# Shaping a nanobody against acyl carrier protein

The starting design is a 124-residue nanobody whose CDR loops sit against a largely helical face of an acyl carrier protein from the FCB group.

Target sequence: MTEPSQDRVRTGIRDAFRRIAPEVDLESIDPSANLREEADLDSVDALNLIVLLDENLGVEIPESDYDQITTLADMRRYLTARIPGG

Starting nanobody: QVQLVESGGGLVQAGGSLRLSCAASRRGVYIYAIAWFRQAPGKEREFVAKIETVFGDTTYGDSVKGRFTISRDKGKNTVYLQMDSLKPEDTAVYYCAALPLVPLRRGPGEYQYWGQGTQVTVSS

A model of the two together, with the target as the first chain:
Amino acid sequence: MTEPSQDRVRTGIRDAFRRIAPEVDLESIDPSANLREEADLDSVDALNLIVLLDENLGVEIPESDYDQITTLADMRRYLTARIPGG
Amino acid sequence: QVQLVESGGGLVQAGGSLRLSCAASRRGVYIYAIAWFRQAPGKEREFVAKIETVFGDTTYGDSVKGRFTISRDKGKNTVYLQMDSLKPEDTAVYYCAALPLVPLRRGPGEYQYWGQGTQVTVSS
């Protein structure tokens, strides 16, 4: 996995969070902590985040995979493994 | 497009149990929640239970709390309503409904997709 792909994923996540929860400072969140709790996301926010990740990174996350993106670390790993051209 | 098909309705004696199933299929639509509603003859449609797709949070109508359990099998795209301690007043047509996400809107939309319903009859 290349550094440019990891940078694309981090930027895509940051941009998505700016849209749905701009008060959240992603750099202060423990990457292994539960993201719902750390970012105080409701279910609408979380589903909109999933929509934005598809838009920003071209990765469609099926409902069966929602439990694989509960932390920032998991989300970064999931997306990095699946981004197109990466 | 979302298609919802209910099954599992029938006749049961008071105090008994029944499990309803809602088979959901979808394409091109994000679903925020799947819920059960019911309607008895001459009465308004009543919210029964809801399960949210992302976190699995559940919500119950006051009249069914502690007796009904909504759950989901992600692998089968099926939502269940386990109904225990059934009473004659639970007699109704039970509908499965889906609440789509309106992308980037701050709230959920309205229940837009409905099944045809399944009859539950509880005899005294």

Numbering is sequential along each chain, not an antibody scheme. The nanobody's Y30, Y32, V54 and L101 cover a mostly nonpolar target patch including V44, A46, L47 and V51. Around it, binder R26 and R72 form salt bridges with target E63, binder D57 with target R36, and binder R106 with target D45.

All structures and outcomes here are computed predictions, not laboratory measurements. Each trial edits the nanobody and is compared with the parent sequence, the best design so far.

## 1. R26S + Y30H + R106K

R26 and R106 pair with target E63 and D45, while Y30 covers target L47 and V51. Can smaller side chains do these jobs?

The edits are predicted to destabilize the complex severely, and no reliable pose emerges. Serine lacks arginine's charge and histidine offers less nonpolar surface than tyrosine, but neither can be singled out.

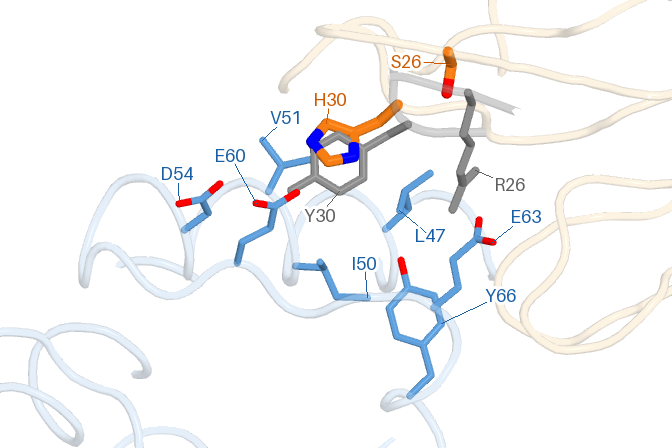
Y30H and R26S near target L47, V51 and E63, with old side chains gray, new ones orange and target residues blue. Each close-up shows one of several predicted models, with close polar atoms joined by dashes; the discussion ignores those that don't recur across predictions.

## 2. R105L

R105 makes a backbone hydrogen bond to target N48. Does its charged side chain matter?

Expected affinity is essentially unchanged. Leucine only grazes target V44 and N48, and the hydrogen bond goes, suggesting that arginine contributes little here. The parent sequence stays.

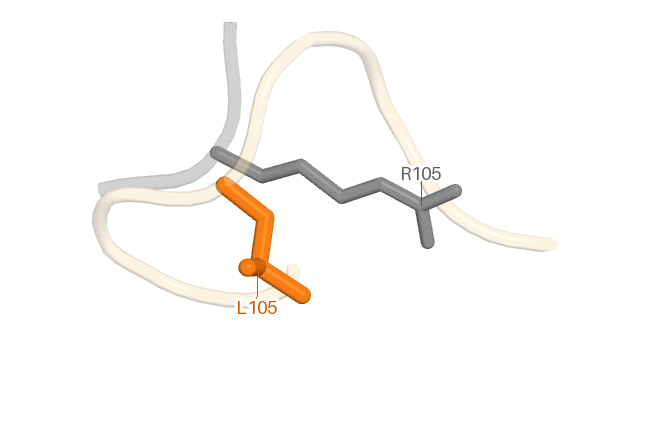
R105L, with no target residue close enough to draw.

## 3. I31V

In CDR1, I31 brushes target L47 and E63. What does removing one carbon do?

Predicted stability holds level. Valine still skims target L47, and such marginal contact probably leaves little to lose. The edit is not kept.

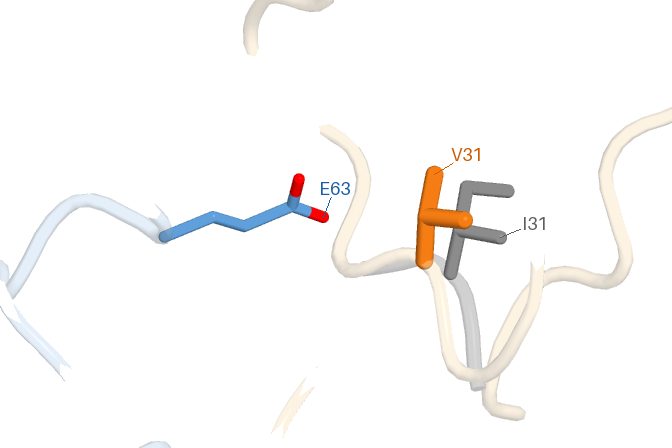
I31V beside target E63.

## 4. E52D + F55S + R106S

E52 hydrogen-bonds to target S43, F55 lies against target R36, D42, S43 and A46, and R106 pairs with target D45. What happens when all three shrink?

A large reduction in affinity is expected, and the binder cannot be placed with confidence. Shorter reach, a missing ring and a lost charge could each contribute.

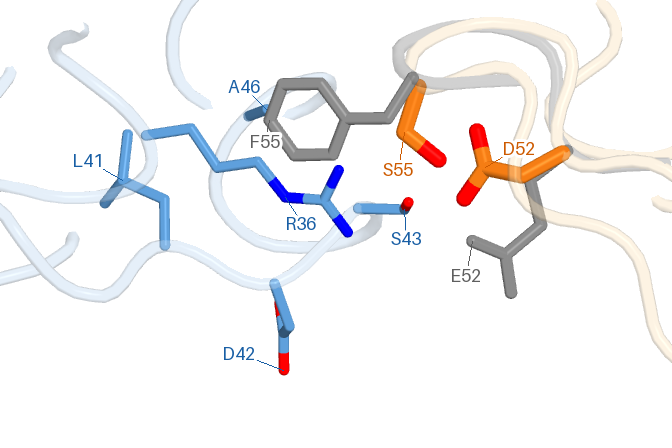
F55S and E52D, laid onto the earlier pose, near target R36, D42, S43 and A46.

## 5. Y32K + V54T + G107L

Y32 rests on target S43 and V44, V54 nestles among target A46, L47 and Y66, and G107 grazes target V44. How does a new mix of polarity and bulk fare?

It is predicted to destabilize the complex greatly, leaving no dependable pose. Lysine and threonine may be too polar for this patch, or leucine may constrain the loop where glycine allowed flexibility.

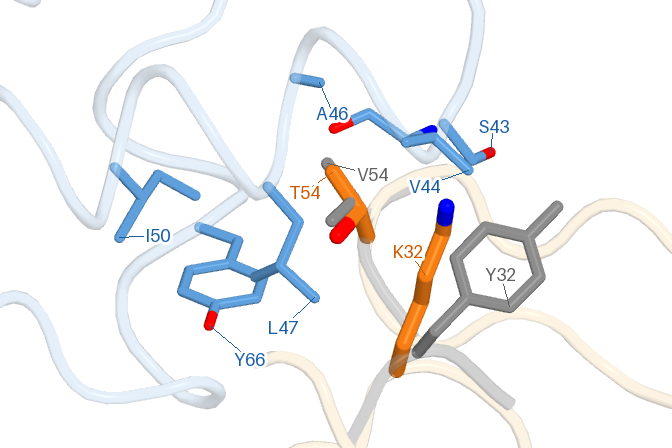
V54T and Y32K, laid onto the earlier pose, near target V44, A46, L47 and Y66.

## 6. Y30P + Y32Q + D57T

The tyrosines cover target S43, V44, L47 and V51, while D57 pairs with target R36. Are these roles open to other residues?

The variant is expected to reduce affinity sharply, and its placement is uncertain. Both rings and the acidic charge disappear together, and proline may also reshape CDR1, so the cause remains unresolved.

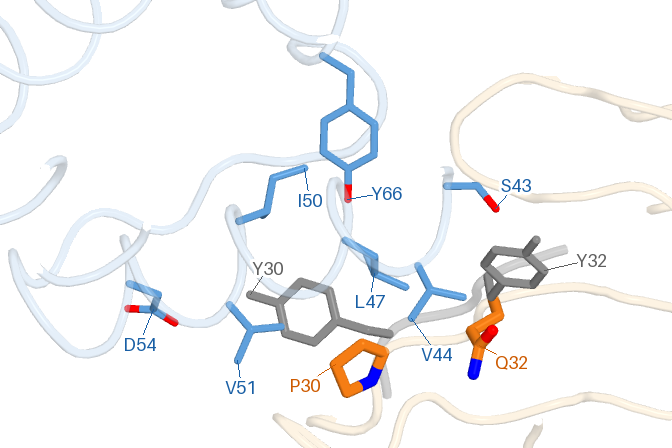
Y30P and Y32Q near target S43, V44, L47 and V51.

## 7. I31Y + V54I

I31 has only glancing contact, whereas V54 fits against target A46, L47 and Y66. Is there room for more bulk?

The pair is predicted to destabilize the complex heavily, with no trustworthy pose. Crowding at either position is plausible, since even one added carbon can disrupt a snug fit.

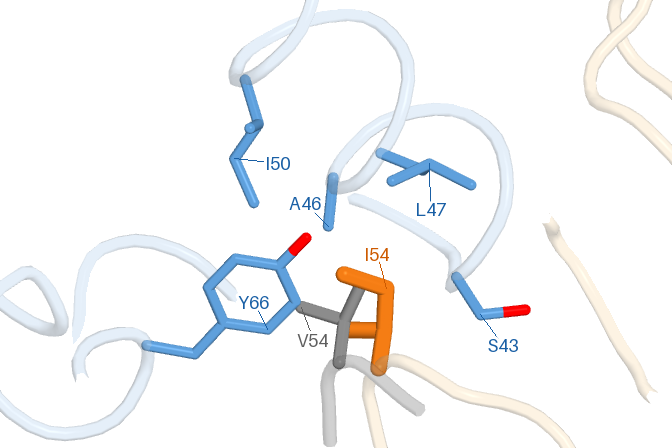
V54I near target A46, L47 and Y66.

## 8. T53S

T53 leans against target E63. What changes if its hydroxyl stays and its methyl goes?

Expected affinity hardly moves. Serine adds a hydrogen bond to target E63 and binder Y30 reaches target I50, but R106 loses its salt bridge to target D45. These shifts may cancel, and the starting design remains the parent sequence.

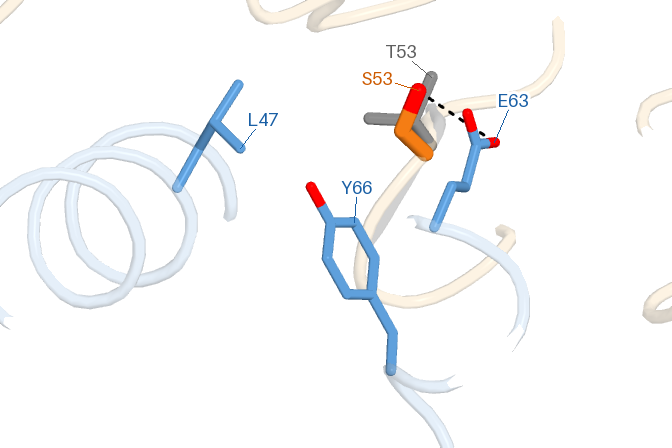
T53S near target L47, E63 and Y66.

## 9. R26K + V102E

R26 pairs with target E63, and V102 in CDR3 just reaches target N48. What follows from swapping one base and introducing an acid?

Together they are predicted to stabilize the complex, giving a new parent sequence. K26 preserves the salt bridge, E102 has no lasting target contact, and binder L104 loosens its hold on target N48. These contacts do not explain the gain, and neither edit is isolated.

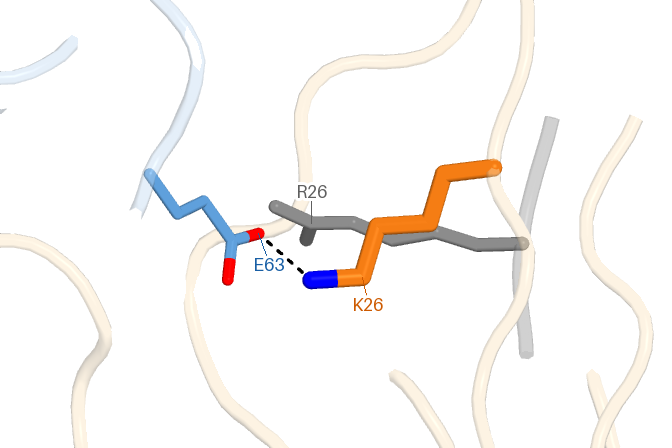
R26K beside target E63.

## 10. T53V + F55W + L101V

T53 touches target E63, F55 spans target R36, D42, S43 and A46, and L101 meets target L47 and N48. How does reshaping these contacts play out?

The combination is expected to reduce affinity. V53 adds target Y66, but W55 loses target D42, V101 loses target N48, and binder K76 leaves target E63 and S64. The overall fit may be poorer, despite tryptophan's larger ring.

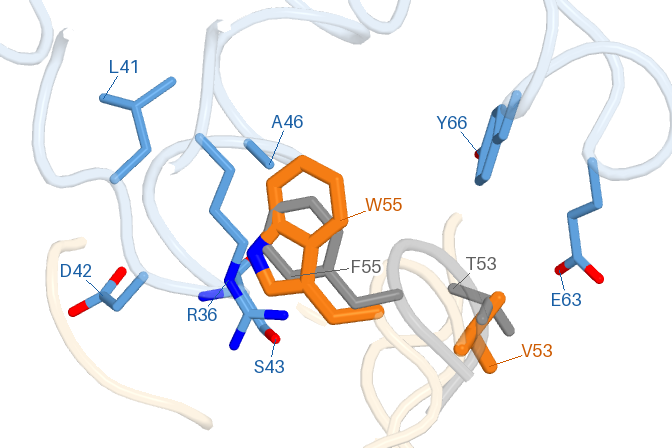
F55W and T53V near target R36, D42, E63 and Y66.

## 11. Y30A + Y32F

In the parent sequence, Y30 covers target L47, I50 and V51 and hydrogen-bonds to target D54. Y32 meets target S43, V44 and L47. What if one tyrosine loses its ring and the other its hydroxyl?

The edits are predicted to destabilize the complex. F32 keeps its neighbours, whereas A30 retains only target L47, and binder K26 packs less against target E63. Losing Y30's coverage and hydrogen bond seems the likelier cause, though it is not tested alone.

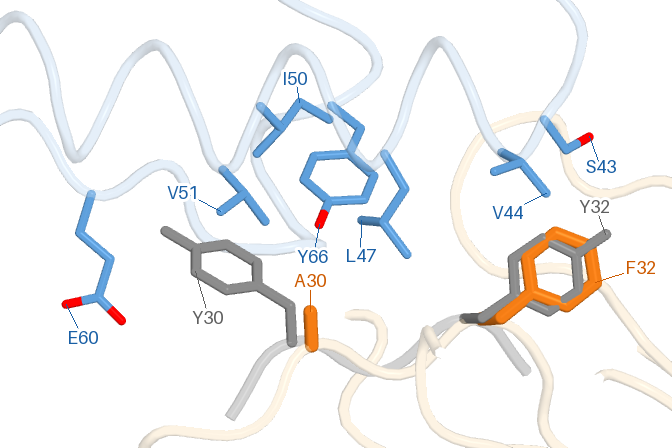
Y30A and Y32F near target V44, L47, I50 and V51.

## 12. L104F + G107D

L104 now skims target R19 and N48, and G107 skims target V44. What do a ring and an acid bring to CDR3?

Predicted affinity stays about the same. F104 settles against target R19 and L52 and makes a backbone hydrogen bond to target N48, while D107 finds no steady partner. Elsewhere, binder K74 pairs with target D67 and binder P103 meets target V51, but K76 loses its contacts. This looks like an even trade, and it is not kept.

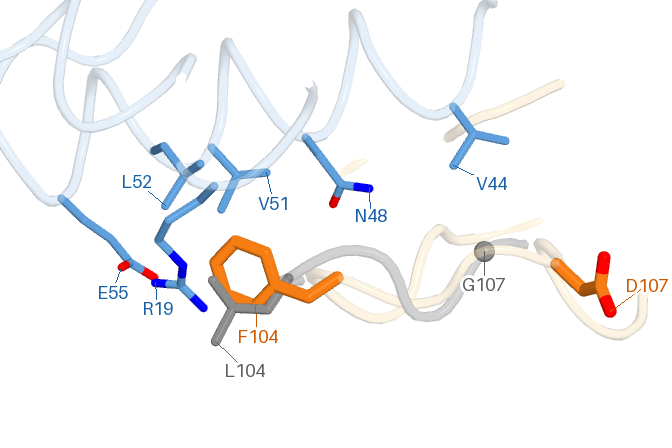
L104F and G107D near target R19, V44, N48 and L52.

## 13. I31V + R105L + P108N

I31 grazes target L47 and E63, R105 grazes target N48, and P108 has no consistent contact. Can such peripheral positions make a difference?

The trio is expected to enhance affinity and becomes the parent sequence. L105 now rests against target N48, while V31 stays marginal and N108 gains no partner. I31V and R105L were each neutral in the starting design, so the gain may reflect altered loop flexibility from P108N, the combination, or the newer background.

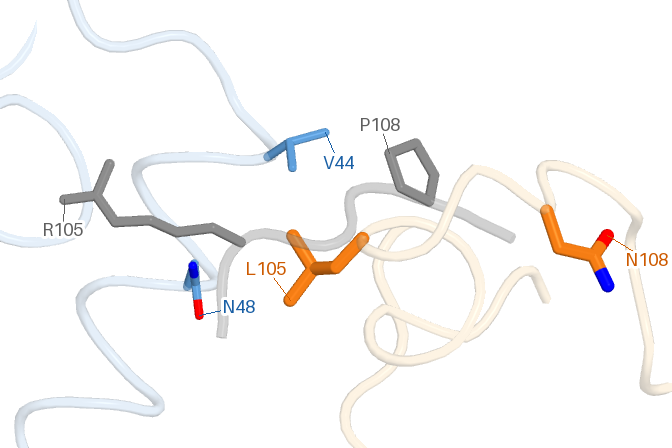
R105L and P108N near target V44 and N48, with the old binder laid onto the new pose.

## 14. Y30L + D57F + L101V

Y30 touches target V51 and hydrogen-bonds to target D54, D57 pairs with target R36, and L101 meets target L47 and N48. Can purely nonpolar side chains serve at all three?

A steep drop in predicted stability follows, with no credible pose. Leucine cannot supply the hydrogen bond, phenylalanine cannot form the salt bridge, and valine has less reach. Any of these could matter.

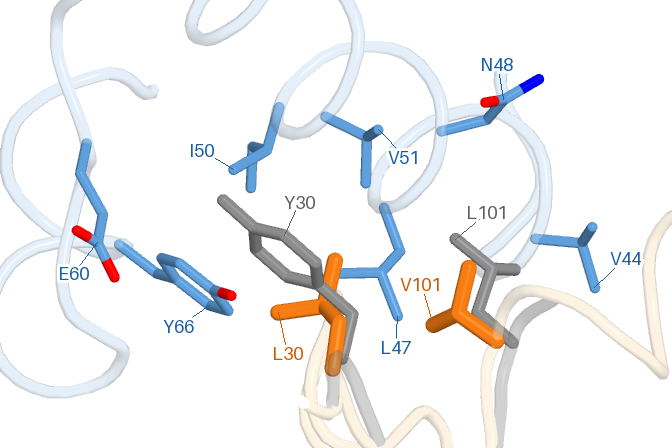
Y30L and L101V, laid onto the earlier pose, near target L47, N48 and V51.

## 15. D57V + L101W

Again D57 pairs with target R36, and L101 lies against target L47 and N48. What comes of valine at one and a large ring at the other?

This pair is expected to reduce affinity greatly. W101 adds target V51 and a hydrogen bond to target N48, and binder Y32 reaches target L47. However, V57 merely brushes target S43, and binder L105 leaves target N48. The lost salt bridge is a likely cost, although tryptophan's bulk may also hurt.

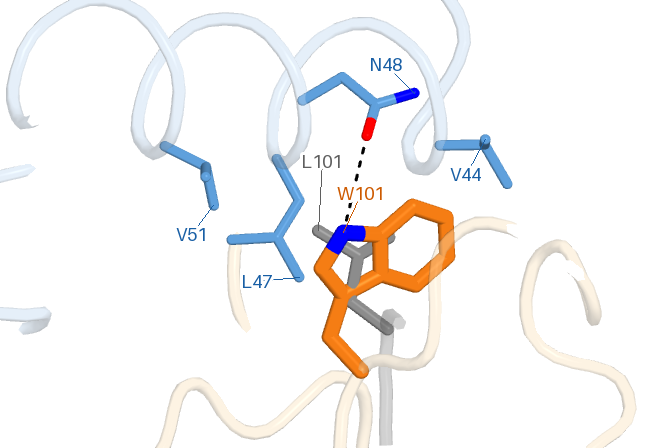
L101W near target V44, L47, N48 and V51.

## 16. L101I

L101 contacts target L47 and N48. Does it matter where its side chain branches?

This single edit is predicted to stabilize the complex and is carried forward. I101 keeps target L47 but gives up target N48, while binder Y32 gains contact with target L47 and a hydrogen bond to target S43. Isoleucine's shape may let that tyrosine seat better.

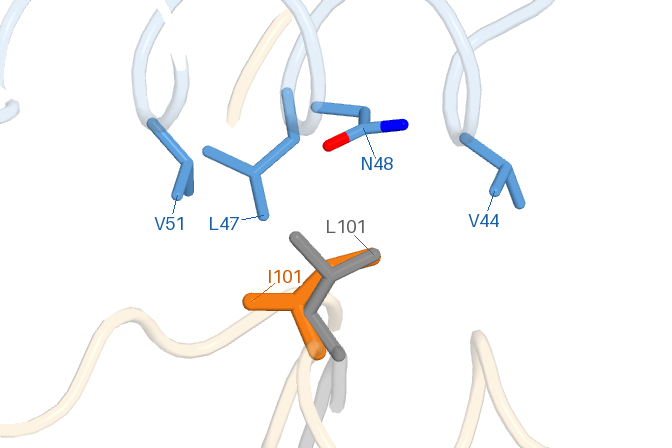
L101I near target V44, L47, N48 and V51.

## 17. Y32F + F55R + L105D

Y32 hydrogen-bonds to target S43 and covers target V44 and L47. F55 meets target R36, S43 and A46, and L105 touches target N48. What happens when a hydroxyl goes and two charges arrive?

The edits are predicted to destabilize the complex substantially, and the pose becomes unreliable. Arginine may be repelled by target R36, aspartate may suit this acidic protein poorly, and phenylalanine cannot make tyrosine's hydrogen bond. Their contributions cannot be separated.

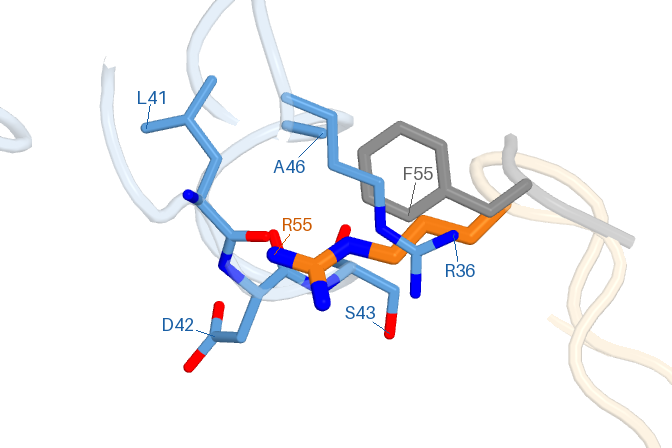
F55R, laid onto the earlier pose, near target R36, D42, S43 and A46.

## What this target wants from a binder

The best design comes from trial 16 and carries R26K + I31V + L101I + V102E + R105L + P108N. Its expected affinity is far better than the starting design's, though the modelled interface is only moderately confident.

Final nanobody: QVQLVESGGGLVQAGGSLRLSCAASKRGVYVYAIAWFRQAPGKEREFVAKIETVFGDTTYGDSVKGRFTISRDKGKNTVYLQMDSLKPEDTAVYYCAALPIEPLLRGNGEYQYWGQGTQVTVSS

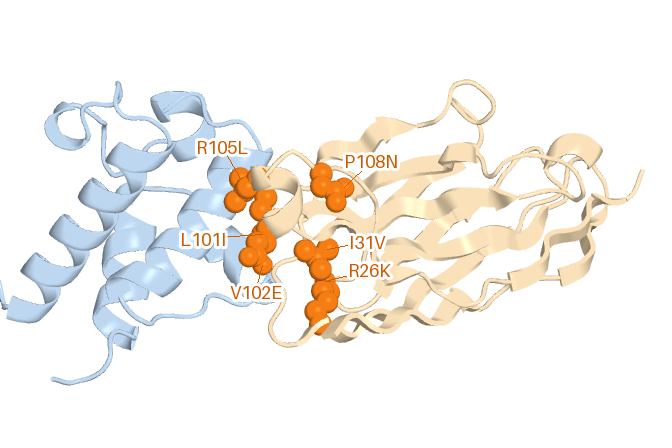
The final complex, with the target pale blue, the binder pale orange and side chains that differ from the start as orange spheres.

The predictions favor a closely fitted nonpolar centre around target L47, supplied by binder V54, I101 and the ring of Y32. Isoleucine over leucine at 101 is the only gain traced to one edit. They also favor tyrosines that both cover surface and hydrogen-bond: Y30 reaches target I50, V51 and D54, while Y32 joins binder E52 in bonding to target S43.

At the rim, the favored binder places basic K26 and R72 by target E63, acidic D57 opposite target R36, and the ring of F55 against target R36, S43 and A46. Binder positions 104, 105 and 107 appear more tolerant, with L105 resting on target N48.

The predictions argue against stripping the tyrosine rings, removing D57's charge, or replacing V54 or F55, although each warning comes from combined edits. They also caution against adding bulk just to make contacts, since a larger side chain can touch more of the target without improving predicted affinity.